# Redesigning a nanobody against ClpS

The target was the ATP-dependent Clp protease adaptor ClpS from Chitinophagales.

Target sequence: METEVLPIEKVAGPDTTGGARVILFNDDYHTFDEVIYQLILAINCSYKVGEKMAQTVHTEGKCLVYVGPMEECLSVSAILEEIDLKTQIDFD

Starting nanobody, numbered sequentially along the chain: QVKLEESGGGSVQAGGSLRLSCAASGHFFRIIFGGWFRQVPGKEREGVARIDASRGRTWYADSVRDRFTISQDNAKNTVYLQMNSLKLEDTAIYYCTLLVPLEDDPDDAYIVWGQGTQVTVSS

Backbone model:
Amino acid sequence: METEVLPIEKVAGPDTTGGARVILFNDDYHTFDEVIYQLILAINCSYKVGEKMAQTVHTEGKCLVYVGPMEECLSVSAILEEIDLKTQIDFD
Amino acid sequence: QVKLEESGGGSVQAGGSLRLSCAASGHFFRIIFGGWFRQVPGKEREGVARIDASRGRTWYADSVRDRFTISQDNAKNTVYLQMNSLKLEDTAIYYCTLLVPLEDDPDDAYIVWGQGTQVTVSS
């Protein structure tokens, strides 16, 4: 199973495989910079990409932030949830 | 080209205190976030504390809440971690981090990491 739908398409090529996805949900507690900083730590994106994801979370209520093997998604989710951001891992 | 100089580490008995400092120098105009991480060799790096002084917001890991205090001195471009009531499990390498704007694109930013300073707590 392969997916190319990632906010950072230039970083994750078409060969990115795995059955799991990490979804980040909106909350009313964290500032944009707090969310962006944690995204950089979790998925190694640029600040501008993290800002776009945070904006999507704000406007649409959630954002797909990572696609990959389950072990990687668990790590990303753990890093995001360190500051009580809300995530979900979807898998096939 | 922001550079971080960490200091204040060392050895201390359990129950004691240390104050870590992280001084930033180079071509930058502000700190967006300051933070501290720690790592025990062979384990994952973990967050300890973060500060956004402009918004008056801080964050602490549960394991250090009420014992550690992060602060920032804008005049000195320095972020501090005051560590009180130290425990054996606080022994680790401590890393300063800063989120700072890029020189040539102030709408973008990056994380700068310190080289680490050892903190050792003994009984």
């Amino acid at each position: 199973m392969e997916t190319e739908v990632l906010p950072i398409e230039k970083v994750a090529g078409p060969d990115t495989t795995g059955g799991a996805r990490v979804i980040l949900f909106n909350d009313d507690y964290h500032t944009f910079d707090e969310v962006i900083y944690q995204l950089i730590l979790a998925i190694n994106c640029s600040y501008k990409v993290g800002e776009k994801m945070a904006q999507t979370v704000h406007t649409e209520g959630k954002c797909l932030v990572y696609v990959g093997p389950m072990e990687e998604c668990l790590s990303v989710s753990a890093i995001l949830e360190e500051i009580d951001l809300k995530t979900q891992i979807d898998f096939d | 080209q922001v550079k971080l100089e960490e200091s204040g580490g060392g050895s201390v008995q359990a129950g004691g205190s240390l104050r870590l400092s992280c001084a930033a120098s180079g071509h930058f105009f502000r700190i967006i976030f300051g933070g501290w991480f720690r790592q025990v060799p062979g384990k994952e790096r973990e967050g300890v504390a973060r500060i956004d002084a402009s918004r008056g917001r801080t964050w602490y890991a549960d394991s250090v809440r009420d014992r550690f205090t992060i602060s920032q001195d804008n005049a000195k471009n320095t972020v501090y971690l005051q560590m009180n009531s130290l425990k054996l499990e606080d022994t680790a390498i401590y890393y300063c981090t800063l989120l700072v704007p890029l020189e040539d694109d102030p709408d973008d930013a990056y994380i700068v990491w310190g080289q680490g300073t050892q903190v050792t707590v003994s009984s």

All structures and all effects of substitutions described here were predicted by computer, not measured.

1. The first round made T97N + I111L in CDR3. Thr97 had hydrogen-bonded to the target's Tyr37, and Ile111 had rested against its Tyr37, Ile40 and Leu41. The modelled interface improved, and this design became the template for further changes. Asn97 kept the hydrogen bond and also packed against Tyr37, while Leu111 retained Tyr37 and Ile40. A closer fit around the tyrosine may have helped, though neither substitution was tested alone.

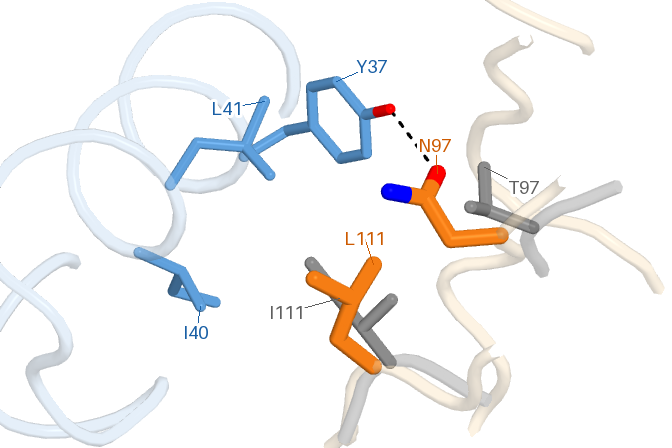
I111L and T97N beside the target's Tyr37, Ile40 and Leu41, with old side chains in gray, new ones in orange and target residues in blue. Each close-up shows one of several predicted models, with close polar atoms joined by dashes; the description keeps to bonds found in a majority of the models.

2. Next came R57V + A109L. In CDR2, Arg57 had formed a salt bridge with the target's Glu34 and a hydrogen bond to its Tyr29 backbone; in CDR3, Ala109 had touched the target's Tyr47. The modelled interface deteriorated sharply, and the template stayed. The nanobody could no longer be placed with confidence. Valine can make neither of arginine's polar interactions, a plausible cause, although Leu109 may have contributed.

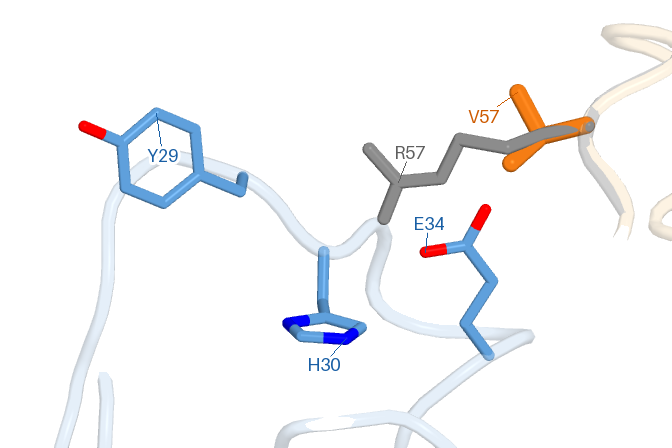
R57V overlaid on the template's pose, with the target's Tyr29, His30 and Glu34.

3. R50H changed a CDR2 arginine that had lain against the target's Tyr37, hydrogen-bonded to its Gln38 and paired with its Glu82. This improved the modelled interface and gave a new template. His50 kept only the Tyr37 contact, but the nanobody's Phe37 now reached that tyrosine too, and its Gly47 backbone hydrogen-bonded to the target's Glu82. The compact ring may have let the framework settle closer, outweighing the lost salt bridge.

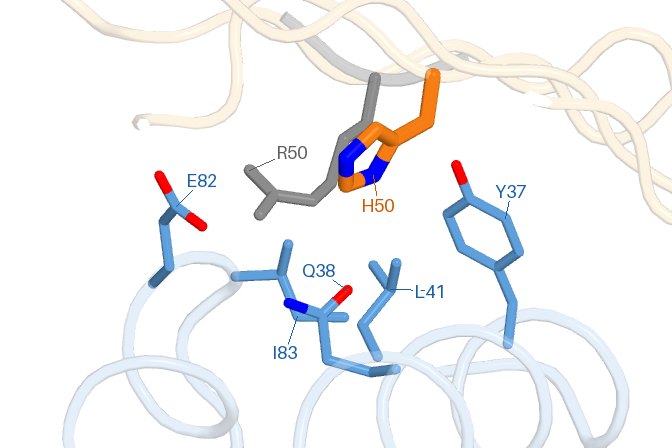
R50H among the target's Tyr37, Gln38, Leu41, Glu82 and Ile83.

4. H50R + A109G altered the residues touching the target's Tyr37 and Tyr47, respectively. The modelled interface deteriorated, so neither was kept. Arg50 recovered its links to the target's Gln38 and Glu82, while Gly109, lacking alanine's methyl group, only grazed Tyr47. The result agreed with round 3's preference for histidine, though the glycine may also have cost something.

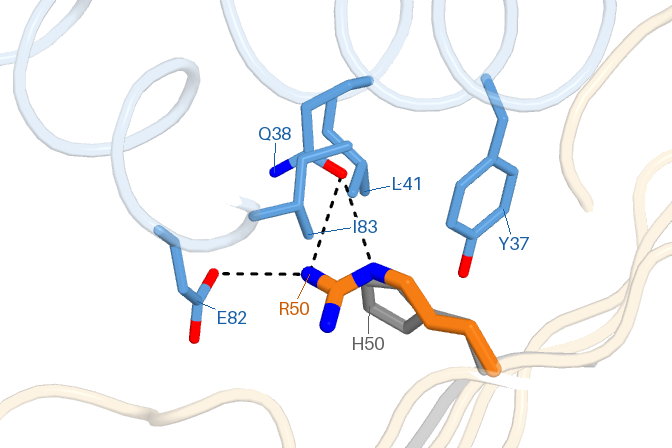
H50R with the target's Tyr37, Gln38, Leu41, Glu82 and Ile83.

5. D107E lengthened a CDR3 side chain that had only brushed the target's Tyr47 and Lys48. The modelled interface was essentially unchanged, and the template stood. Glu107 stayed just as peripheral, which probably explains why its extra reach mattered little.

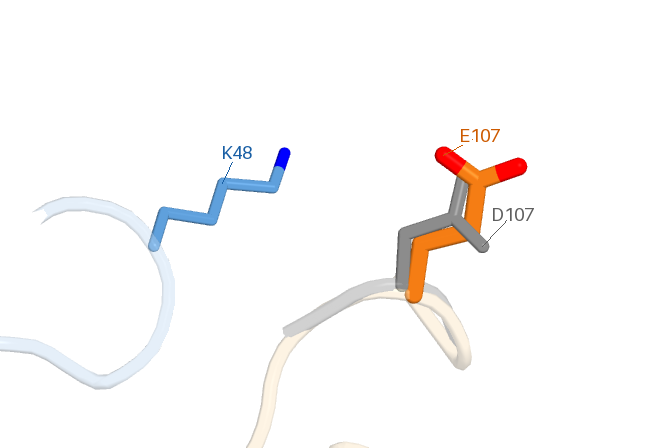
D107E near the target's Lys48.

6. This round combined F33N + H50D. Phe33, in CDR1, had covered the target's Asp33, Glu34 and Tyr37, and His50 had also met Tyr37. A steep deterioration of the modelled interface ruled the pair out. No reliable binding arrangement emerged. Both rings had given way to small polar groups, and Asp50 brought negative charge toward an acidic surface; either change could have been responsible.

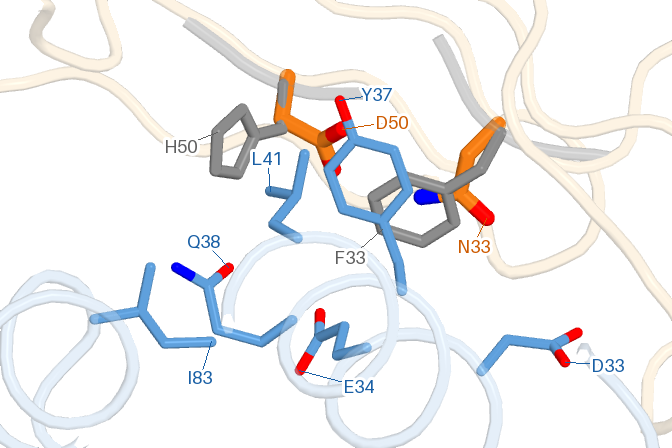
H50D and F33N superimposed on the template's pose, with the target's Asp33, Glu34, Tyr37, Gln38, Leu41 and Ile83.

7. G34V added a side chain in CDR1, where glycine had made only glancing contact with the target's Tyr37. The modelled interface held about level, and the template was retained. Val34 hardly touched the tyrosine either, suggesting room for a side chain but little to gain from this one.

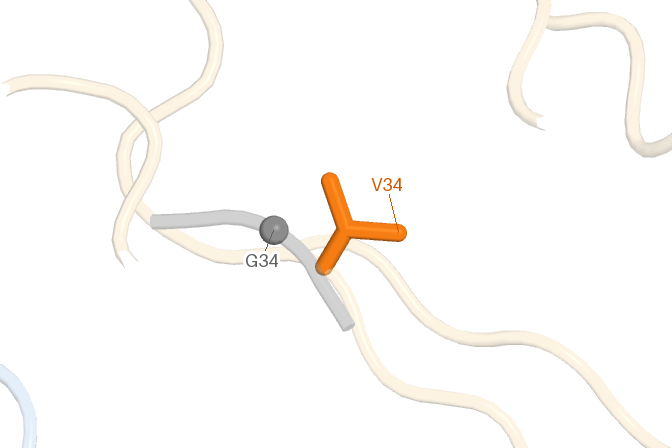
G34V, with no target residue close enough to be drawn.

8. F33E + R57I replaced the ring lying across the target's Asp33, Glu34 and Tyr37, and the arginine engaging its Tyr29, Thr31 and Glu34. The modelled interface deteriorated severely, leaving the template in place. The prediction gave no trustworthy docking position. Adding an acid beside the target's acidic pair while removing a positive partner probably created repulsion, but the two effects could not be separated.

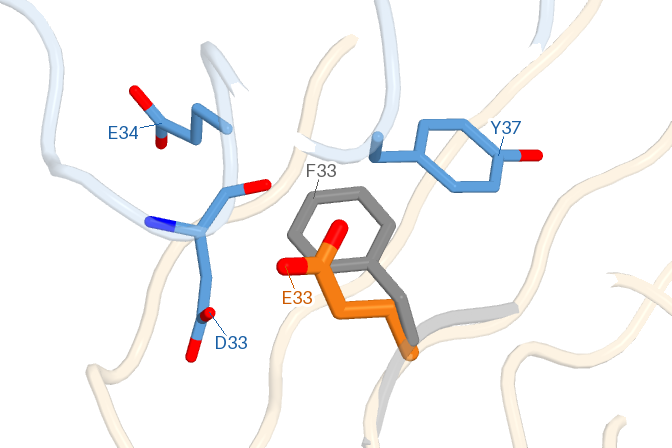
F33E laid over the template's pose, beside the target's Asp33, Glu34 and Tyr37.

9. In G35S + D108T, the CDR1 glycine had scarcely reached the target's Tyr37, while Asp108 in CDR3 had leaned on the target's Lys48 and hydrogen-bonded to its backbone. The pair was discarded after a large deterioration in the modelled interface. How the variant would sit was uncertain. Serine might have crowded a tight spot, or threonine might have weakened the hold on the lysine.

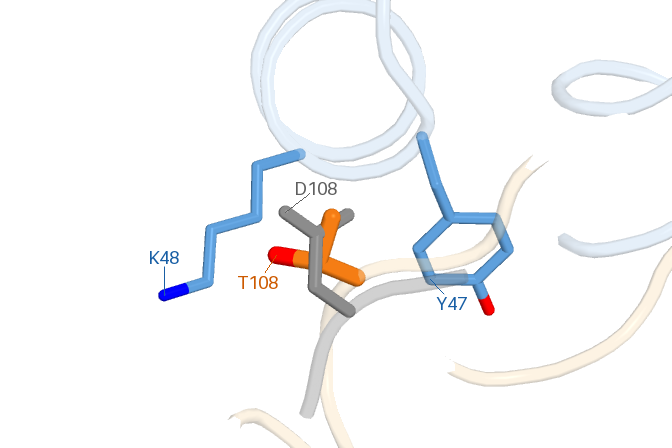
D108T overlaid on the template's pose, with the target's Tyr47 and Lys48.

10. D107Y put an aromatic ring where aspartate had skimmed the target's Tyr47 and Lys48. It made no appreciable difference to the modelled interface and was not adopted. Tyr107 lightly touched those residues and the target's Glu51. As in round 5, the position seemed too marginal for its chemistry to matter.

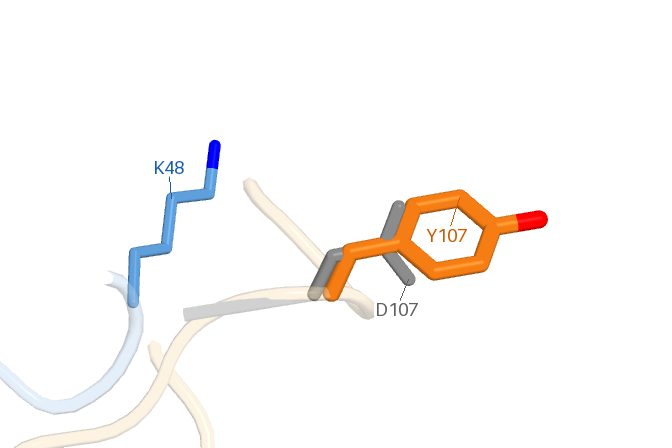
D107Y near the target's Lys48.

11. D107E + A109L changed that same peripheral aspartate and the alanine resting on the target's Tyr47. Here the modelled interface deteriorated, and the template remained. Leu109 packed against Tyr47 and made a backbone hydrogen bond with it, but the nanobody's Phe33 lost the target's Glu34, and its Phe37 lost Tyr37. Since D107E alone had been neutral, leucine was the likelier cause, perhaps because its bulk disturbed the fit elsewhere.

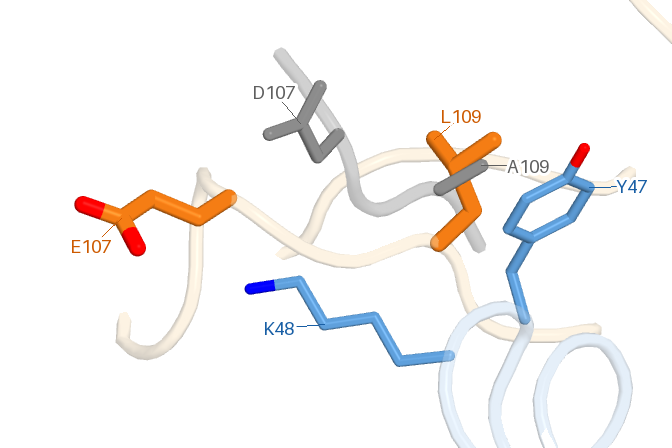
A109L and D107E alongside the target's Tyr47 and Lys48.

12. The next pair was F33M + R55S. Phe33 had spanned the target's Asp33, Glu34 and Tyr37, and Arg55 in CDR2 had rested on its Thr31. The modelled interface improved greatly, making this the template. Met33 kept phenylalanine's partners, while Ser55 barely reached Thr31. The nanobody's His50 gained a hydrogen bond to the target's Glu34, and its Ile32 met the target's Asp33. Flexible methionine and small serine may together have allowed a snugger fit.

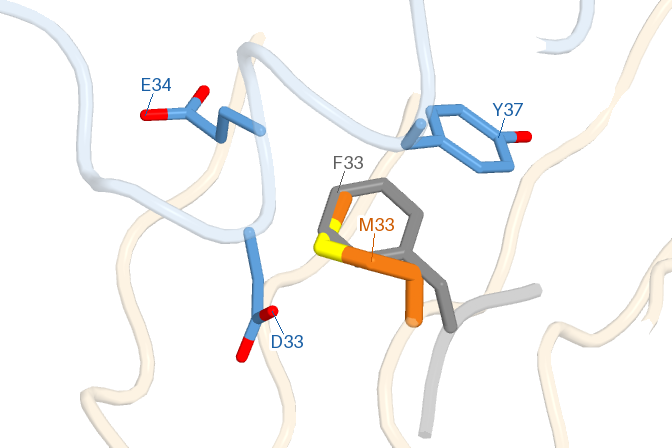
F33M against the target's Asp33, Glu34 and Tyr37.

13. M33R + S55T revisited both sites: the methionine across the target's Asp33, Glu34 and Tyr37, and the serine just reaching its Thr31. The modelled interface deteriorated markedly, and both were dropped. The nanobody shifted, leaving Arg33 on Tyr37 alone, Thr55 without a stable contact and His50 without its hydrogen bond to the target's Glu34. Despite the nearby acids, arginine formed no salt bridge, so position 33 may depend more on nonpolar packing than on charge.

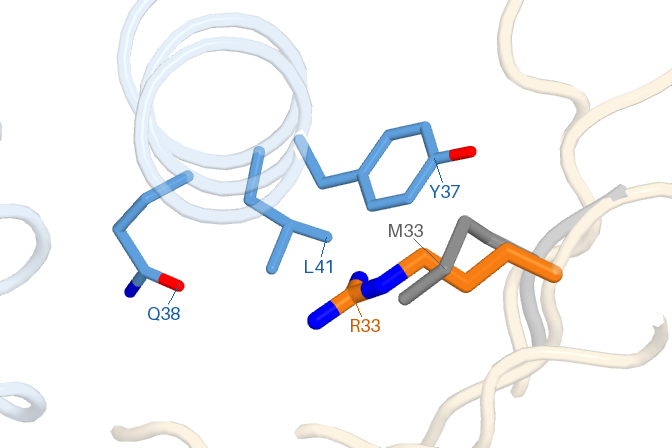
M33R with the target's Tyr37, Gln38 and Leu41, the earlier nanobody laid onto the new pose.

14. S55R + L111N changed the serine near the target's Thr31 and the leucine nestled against its Tyr37, Ile40 and Leu41. The template survived, as the modelled interface deteriorated. Arg55 formed a salt bridge with the target's Asp33, but Asn111 only grazed Ile40, and the nanobody's His50 lost the target's Glu34 and Ile83. Polar asparagine probably suited the hydrophobic patch poorly, though the returning arginine may have shared the blame.

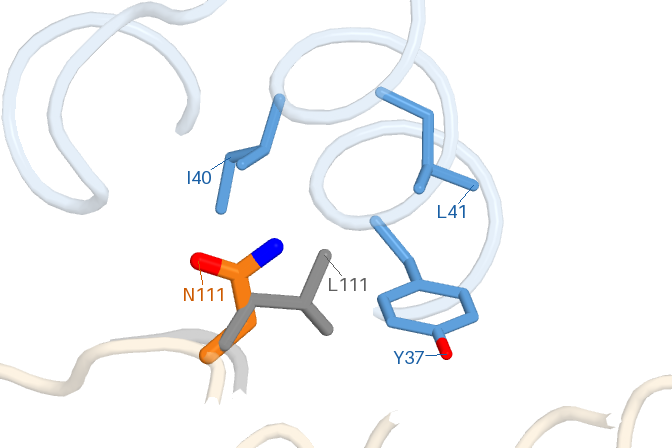
L111N facing the target's Tyr37, Ile40 and Leu41.

15. D52L + L111F followed. Asp52 in CDR2 had hydrogen-bonded to the target's Thr31 while sitting near its like-charged Asp33; Leu111 had covered the target's Tyr37, Ile40 and Leu41. The modelled interface deteriorated heavily, and the template was kept. Leu52 still touched Thr31 but could not make the hydrogen bond, and Phe111 retained leucine's partners. The lost bond or the bulkier ring may have mattered, but the contacts did not explain so large a drop.

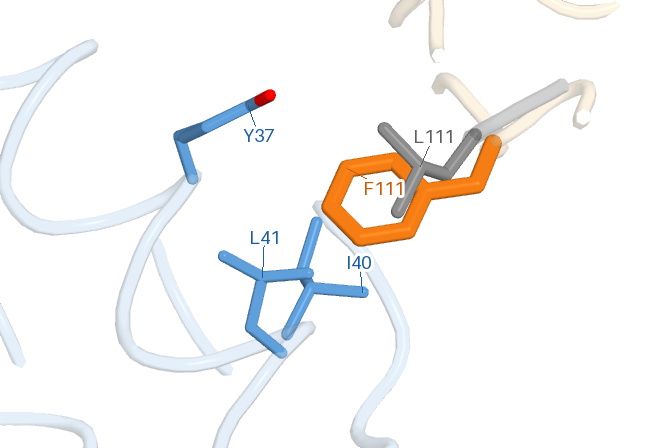
L111F against the target's Tyr37, Ile40 and Leu41.

16. D52I + D105N replaced the aspartate hydrogen-bonded to the target's Thr31 and a CDR3 aspartate paired with its Lys48. The modelled interface deteriorated, and neither substitution was carried forward. Ile52 lay against the target's Thr31 and Glu34, while Asn105 had no lasting contact. Losing the hydrogen bond, the salt bridge or both apparently outweighed any relief from repulsion near the target's Asp33.

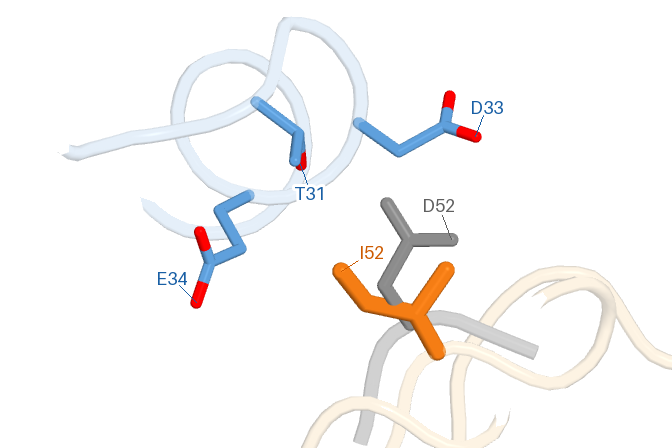
D52I beside the target's Thr31, Asp33 and Glu34.

The best design came from round 12 and carried F33M + H50 in place of Arg50, together with R55S + T97N + I111L. Its modelled interface was confidently predicted and much improved over the start.

Final sequence: QVKLEESGGGSVQAGGSLRLSCAASGHFFRIIMGGWFRQVPGKEREGVAHIDASSGRTWYADSVRDRFTISQDNAKNTVYLQMNSLKLEDTAIYYCNLLVPLEDDPDDAYLVWGQGTQVTVSS

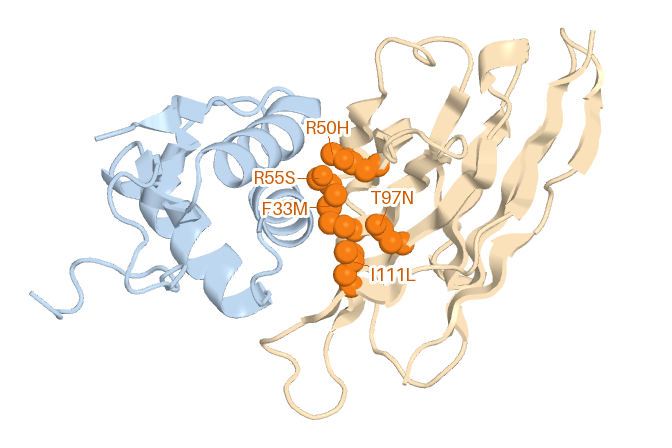
The final complex, with the target in pale blue, the nanobody in pale orange and side chains that differ from the start as orange spheres.

The predictions favored a close fit around the target's Tyr37 and neighboring Ile40 and Leu41. On the nanobody, that meant flexible, nonpolar Met33, compact His50, hydrogen-bonding Asn97 and aliphatic Leu111, supported by the framework's Phe37 and Trp113. Trp59 covered the target's Glu82 and Ile83.

Around that core, the favored design held the target's Glu34 with Arg57 and His50, its Thr31 with Asp52, and its Lys48 with Asp105 and Asp108. Small residues appeared to suit the nanobody's positions 55 and 109, namely serine near the target's Thr31 and alanine against its Tyr47. Positions 34 and 107 tolerated the changes tried.

The predictions argued against charged or small polar residues at nanobody position 33, arginine or aspartate at 50, hydrophobic replacements at 52 or 57, glycine or leucine at 109, and asparagine or phenylalanine at 111. Most of these warnings came from paired substitutions and remain tentative. The preference for histidine over arginine at 50 was isolated, and it showed that a modelled interface can improve even while giving up a salt bridge.